Biochemist: The target is a putative type III secretion system chaperone from Ichthyocystis: MDDVVVQWFEEEKRQLDELSASVELTDDAVEVLYSIALNFWENKQFQKAADTYALVFMARPHNPKYLDAMARCRYDMGDYEKAVVLYSYAGTSGGDPATFLLRAAQCYLMMGHVDRAYSMIKYVVEGAKVDPSFVPKDVLPQAIAILKLLDVEREKLLSAKNKSSSAGIKKDRKK

The starting binder is a nanobody, numbered sequentially along its chain: DVQLVESGGGLVQPGGSLRLSCAASESLDDFPYMAWYRQGPGEQRELVAVIDIFGFTKYADSVKGRFTISRDNAKNMVYLLMSNLRPEDTAVYYCNRPGLRPWGQGTQVTVSS

Computed backbone of the complex, before any changes:
């Protein structure tokens, strides 16, 4: 599953690398494309937004702002697998890793991957304890709140498991 | 806490290659980022390469095209393949998670003619 989506992303990058030698858009032209895509997204025309973001990606494949917008569009389309790949790449490409880990964790929650979401949120919170500048001021409270909620849900699951579990106690998660 | 043990360093001639290994005490499936750093004599530790859980990578400009970071989640291993080594690559190399400490012992790489 993750491998299929990663292969999709790597194929998109490979096709771009083959094209990039022939295309040189100005930063202003790319910002116009981005604004068009954002307008489609704001009007809930998510497929048109996604198609326009693909052009932005082809022109600037490593820009974290554009990767974030593309990922948010995929999130709103319900394509959480692609959204999480794009968020992870945004963090690797020089974006703020704590912000994009938080967003990726939210994608995993929507896909029912609670343990992975927990690990990512815990990483953000622990990173802030080691280096407060690792995590932006507006991100840390959100991460702590989510971690606290996930801790409560884990305690509920452990308590239900100790009382002999029923089939209805499983977290509502999609594989 | 997670323990990371670096190995594979050594003495090599300029133009040579080495593969560094990083063994993790816990599953790497939950580690969003793993990285190699290096610290030369009298220098600050610098980021060399980073890899995420999907295999996406980023490299310092000084090593791009010569070094390759990889991860094997099934074996809980992270690797750094270093090719076309130069004397300025001489350093202690560390494996770690960006934003987290403590550091391990590292592995010494010495490139000399």
């Amino acid at each position: 599953m993750d491998d299929v989506v990663v292969q999709w992303f790597e194929e998109e990058k490979r096709q771009l690398d083959e094209l990039s030698a022939s295309v040189e858009l100005t930063d202003d032209a790319v910002e116009v494309l981005y604004s068009i895509a954002l307008n489609f997204w704001e009007n809930k025309q998510f497929q048109k937004a996604a198609d326009t973001y693909a052009l932005v990606f082809m022109a600037r494949p490593h820009n974290p702002k554009y990767l974030d917008a593309m990922a948010r569009c995929r999130y709103d389309m319900g394509d959480y697998e692609k959204a999480v790949v794009l968020y992870s790449y945004a963090g690797t490409s020089g974006g703020d890793p704590a912000t994009f880990l938080l967003r990726a964790a939210q994608c995993y929650l929507m896909m029912g991957h609670v343990d992975r979401a927990y690990s990512m949120i815990k990483y953000v919170v622990e990173g802030a304890k080691v280096d407060p500048s690792f995590v932006p001021k507006d991100v840390l409270p959100q991460a702590i709140a989510i971690l606290k909620l996930l801790d409560v849900e884990r305690e509920k699951l452990l308590s239900a498991k100790n009382k002999s579990s029923s089939a209805g106690i499983k977290k509502d998660r999609k594989k | 806490d997670v323990q990371l043990v670096e190995s594979g360093g050594g003495l090599v001639q300029p133009g040579g290659s080495l593969r560094l290994s990083c063994a993790a005490s816990e599953s790497l499936d939950d580690f969003p980022y793993m990285a190699w750093y290096r610290q030369g004599p009298g220098e600050q530790r610098e980021l060399v390469a980073v890899i995420d859980i999907f295999g996406f990578t980023k490299y310092a400009d000084s090593v791009k095209g010569r070094f390759t970071i990889s991860r094997d989640n099934a074996k809980n291993m992270v690797y750094l393949l270093m090719s076309n080594l130069r004397p300025e690559d001489t350093a202690v190399y560390y494996c770690n998670r960006p934003g987290l400490r403590p550091w391990g012992q590292g592995t010494q790489v010495t490139v000399s003619s």

Where does it sit?

Structural biologist: On a largely helical surface, with the binder's CDR2 near target V85, S88 and Y89, CDR1 near L101, and CDR3 near Y123. Every structure here, and every gain, loss or tie, is a computational estimate rather than a measurement.

Biochemist: Binder F56 rests against target V6, F9, E10, V85 and Y89. Does F56Y enhance binding?

Structural biologist: No, it reduces predicted binding, and the variant cannot be placed reliably. The added hydroxyl may be costly to bury among mostly nonpolar neighbours.

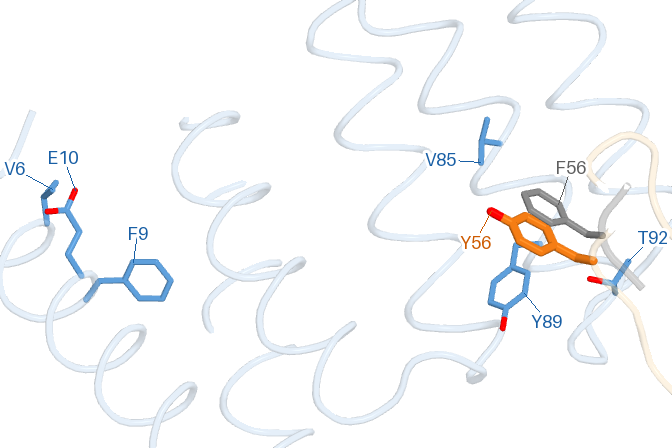
F56Y near target F9, V85 and Y89, with the old side chain gray, the new orange and target residues blue. Here and below, any dashes link polar atoms that lie close in one sampled model; the description keeps to bonds found in a majority of the models.

Biochemist: Binder F54 touches target D2, V6, V84, V85 and S88. Is F54M expected to raise or lower affinity?

Structural biologist: Neither, so the baseline stays. Methionine keeps all but D2, suggesting that this patch needs no aromatic ring.

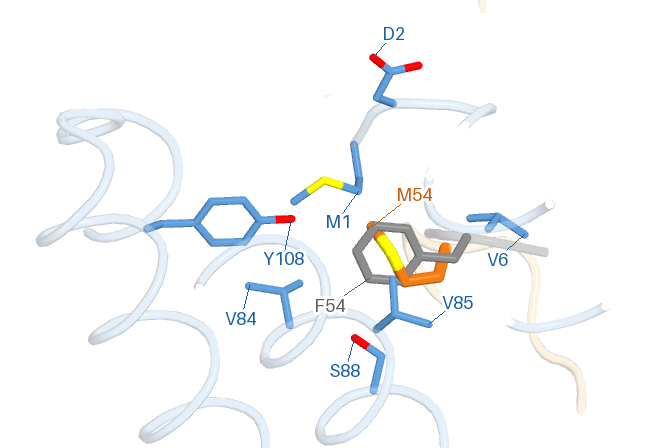
F54M beside target V6, V84, V85 and S88.

Biochemist: Binder D52 hydrogen-bonds to target S88 and T92, and binder P98's backbone to target Y123. Should D52N+P98S bind worse than the baseline?

Structural biologist: Yes, it is predicted to, with no dependable placement. Losing the carboxylate or loosening CDR3 could be responsible; the pair cannot tell us which.

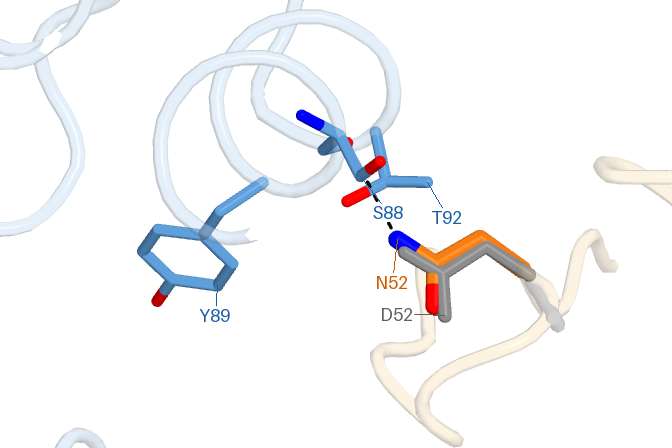
D52N beside target S88, Y89 and T92.

Biochemist: Back to binder F54, over target V84 and V85. Would F54L hurt?

Structural biologist: No, it should help, and it becomes the baseline. Leucine holds V84, V85 and S88, perhaps fitting more snugly. Binder Y33 and D52 lose hydrogen bonds to target S88, while Y33 gains Y123 and F56 gains S88 and T92. Methionine causes those shifts too, so they don't explain the improvement.

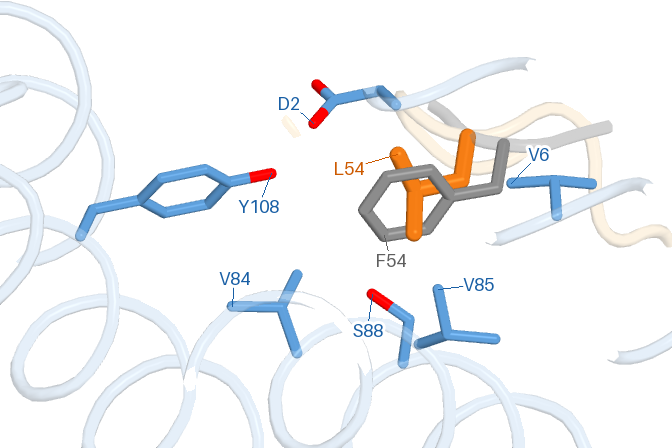
F54L beside target V84, V85 and S88.

Biochemist: Binder L54 covers that valine patch, and binder R97 grazes target Y123. After L54R+R97V, is binding more or less avid?

Structural biologist: Far less, by prediction, and no trustworthy arrangement emerges. A charge against valines is a plausible cause, though R97V may contribute.

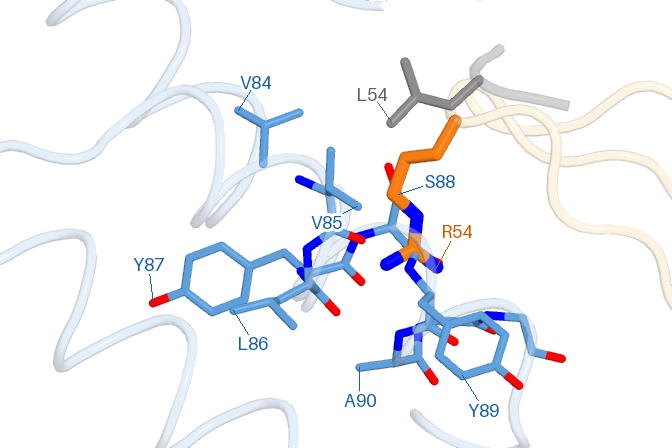
L54R, laid onto the earlier design's pose, near target V84, V85 and S88.

Biochemist: Binder D52 now touches target T92, and binder I53 touches target R116. Is D52Y+I53N worse than the baseline?

Structural biologist: Yes, far worse in the prediction, with its position unresolved. Tyrosine might crowd the site, or asparagine might be too polar.

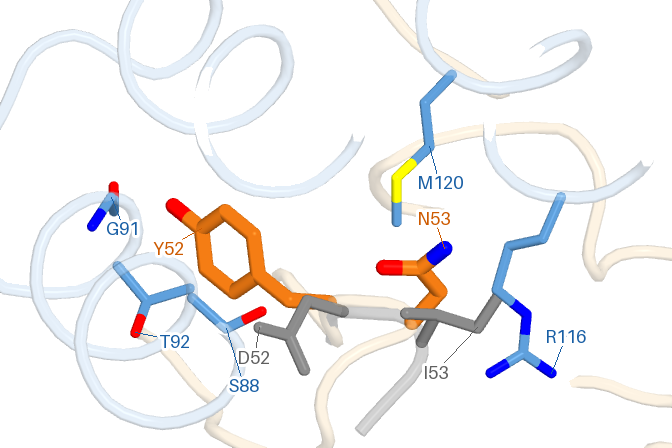
D52Y+I53N, laid onto the earlier design's pose, near target S88, T92 and R116.

Biochemist: Binder Y33 spans target P97, L101 and Y123. Does Y33M enhance binding?

Structural biologist: No, computed binding falls. Methionine retains only P97, and added CDR3 contacts don't compensate. A flexible chain probably cannot replace the broad ring.

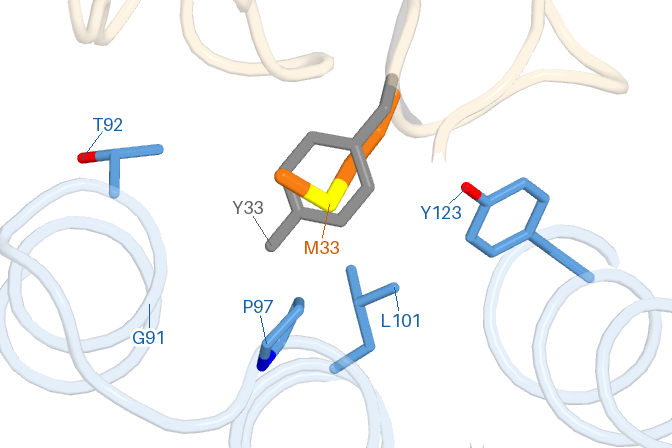
Y33M beside target P97, L101 and Y123.

Biochemist: Binder F56 now lies against target F9, V85, S88, Y89 and T92. What is expected of F56L, higher affinity or lower?

Structural biologist: Much lower is expected, and the modelled placement is unreliable. Leucine is smaller and lacks a flat face to offer F9 and Y89, which may matter here.

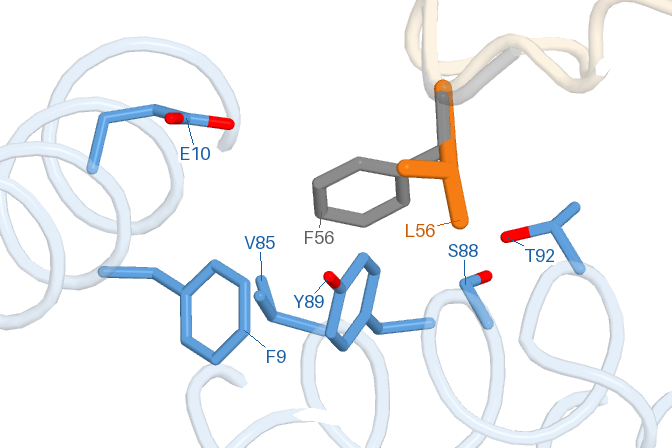
F56L, laid onto the earlier design's pose, near target F9, V85 and Y89.

Biochemist: Binder P98 bonds to target Y123 through its backbone. In deciding what to keep, should we expect P98D to bind worse?

Structural biologist: Yes, it is predicted to be worse. Aspartate still hydrogen-bonds to Y123, so the contacts don't explain it. Proline's rigidity may help shape the loop.

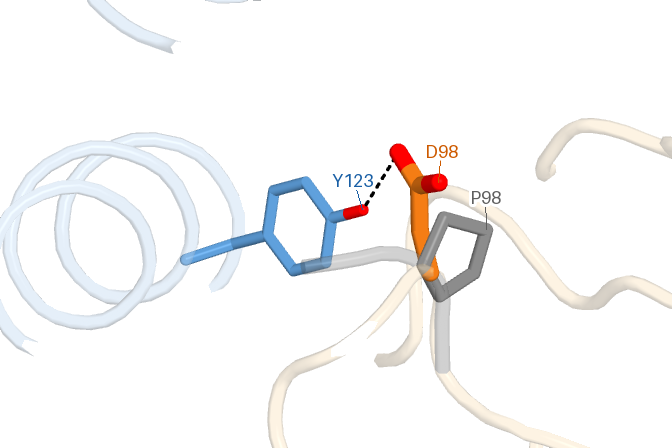
P98D beside target Y123.

Biochemist: Binder I53 leans on target R116. Would I53F hurt?

Structural biologist: No, it should help greatly, and it joins F54L in the baseline. The ring leaves R116 for target V84, S88, L101, Y108 and M120, apparently filling a hydrophobic pocket that isoleucine misses. Binder D52 also regains its hydrogen bond to S88.

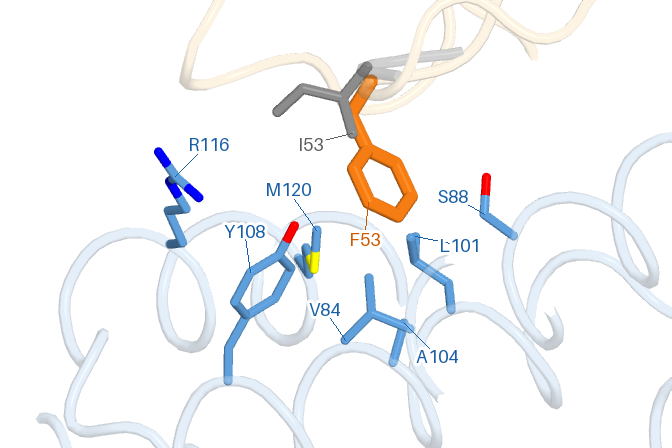
I53F among target V84, L101, Y108, R116 and M120.

Biochemist: Binder F56 contacts target F9, E10, V85, S88, Y89 and T92, and binder P98 still bonds to Y123. Does F56L+P98A bind more or less avidly?

Structural biologist: Far less avidly, the prediction says. Leucine keeps only Y89 and alanine makes no lasting contact, although binder R97's backbone now bonds to Y123. This echoes F56L alone, but alanine's share is unknown.

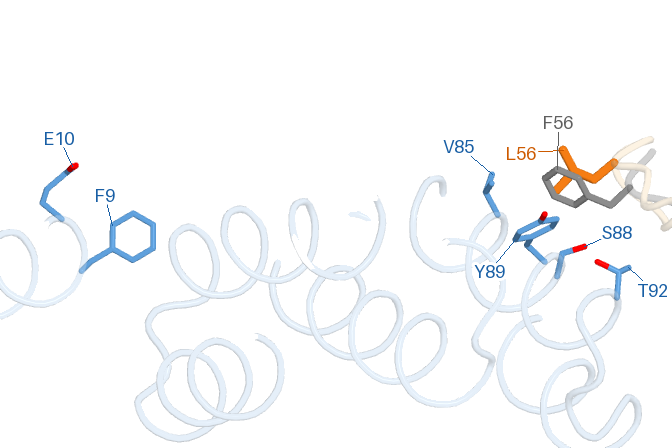
F56L beside target F9, V85, Y89 and T92.

Biochemist: Binder P32 touches target L101 and Y123, and binder R97 touches Y123. Is P32T+R97M worse than the baseline?

Structural biologist: Yes, it is computed to be far worse. Both still reach Y123, but threonine loses L101. Binder D30 loses a hydrogen bond to target S119, and binder F53 loses V84 and Y108. The loops may shift, though neither change can be singled out.

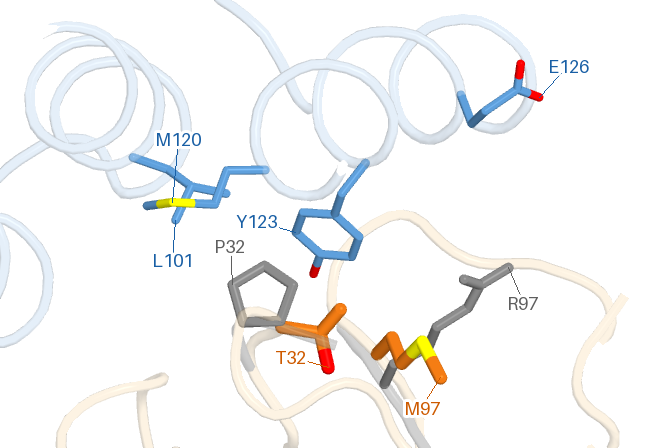
P32T+R97M near target L101, M120 and Y123.

Biochemist: Binder L54 currently meets target V6, V84, V85 and S88. Does L54V enhance binding?

Structural biologist: No, it weakens modelled binding. Valine keeps V6 and S88 but seems too short for V84 and V85.

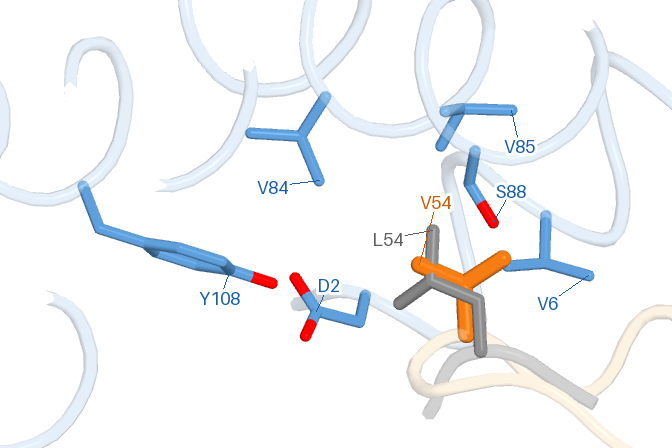
L54V beside target V6, V84, V85 and S88.

Biochemist: Binder Y33 still bridges target P97, L101 and Y123. Should Y33V raise or lower affinity?

Structural biologist: It is expected to lower it. Valine keeps L101 and Y123 but misses P97. Like methionine, it covers only part of the ring's footprint.

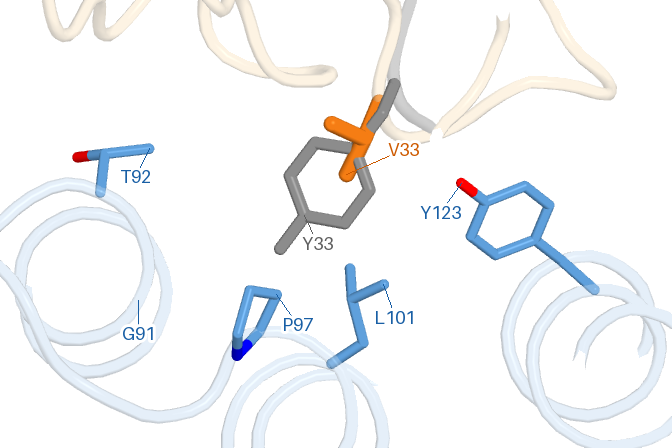
Y33V beside target P97, L101 and Y123.

Biochemist: Take binder L54 again, against target V6, V84, V85 and S88. Should L54I bind worse?

Structural biologist: Yes, worse by prediction. Isoleucine loses V84 and V85 despite matching leucine's size, and binder F53 loses V84 too. Both isoleucine and valine branch next to the backbone, so shape probably matters as well as length.

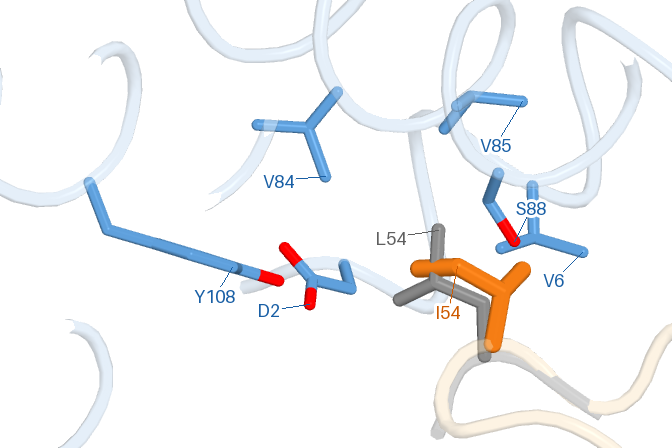
L54I beside target V6, V84, V85 and S88.

Biochemist: Would Y33D, replacing the binder ring on target P97, L101 and Y123, hurt?

Structural biologist: Yes, it's predicted to hurt. Aspartate only brushes P97 and Y123, and a short, charged group seems poorly suited to this nonpolar surface.

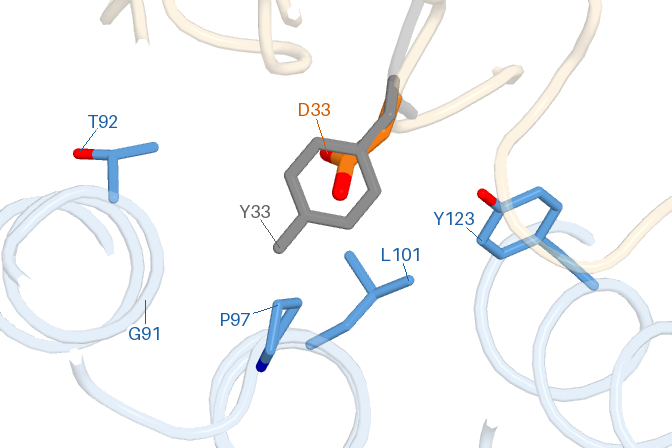
Y33D beside target P97, L101 and Y123.

Biochemist: Binder G99 skims target G127 and V130, and binder L100 touches V130. After G99P+L100F, is binding more or less avid?

Structural biologist: More avid, by prediction, so both are kept. Proline meets target G127, D131 and F134, while phenylalanine lies along Y123, E126, G127 and V130. Binder R97 loses Y123. Proline may stiffen the loop, and the ring may exploit the room over G127, but their contributions cannot be separated.

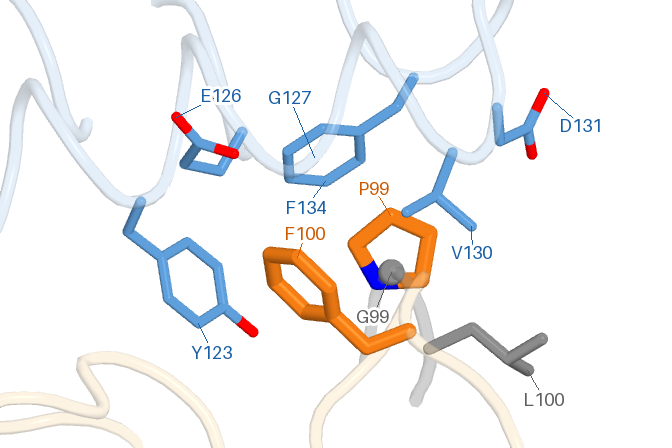
G99P+L100F beside target Y123, E126, G127, V130, D131 and F134.

Biochemist: Which design comes out best?

Structural biologist: The one carrying I53F+F54L+G99P+L100F, predicted to bind far better than the start, with a confidently modelled interface: DVQLVESGGGLVQPGGSLRLSCAASESLDDFPYMAWYRQGPGEQRELVAVIDFLGFTKYADSVKGRFTISRDNAKNMVYLLMSNLRPEDTAVYYCNRPPFRPWGQGTQVTVSS

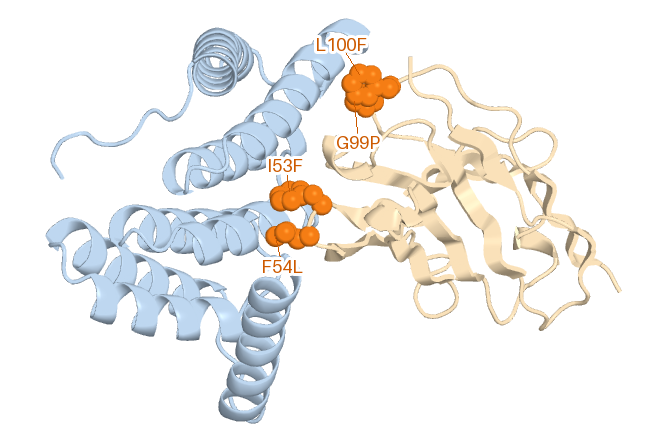
The final complex, with the target pale blue, the binder pale orange and side chains that differ from the start as orange spheres.

Biochemist: What does this target want from a binder?

Structural biologist: The predictions favor well-fitted hydrophobic side chains. In the binder's CDR2, that means phenylalanine at 53 for the pocket around target L101, Y108 and M120, leucine at 54 over V84 and V85, and phenylalanine at 56 against Y89. In CDR1, they favor tyrosine at 33 across target P97, L101 and Y123. In CDR3, they favor proline at 98, followed by proline and phenylalanine together along the stretch from target Y123 to F134.

Binder D30 and D52 supply hydrogen bonds to target S119 and S88, and binder P32 adds nonpolar contact, though none is changed on its own. The predictions argue against valine or isoleucine at 54, tyrosine or leucine at 56, aspartate at 98, and trading the ring at 33 for a smaller or charged side chain.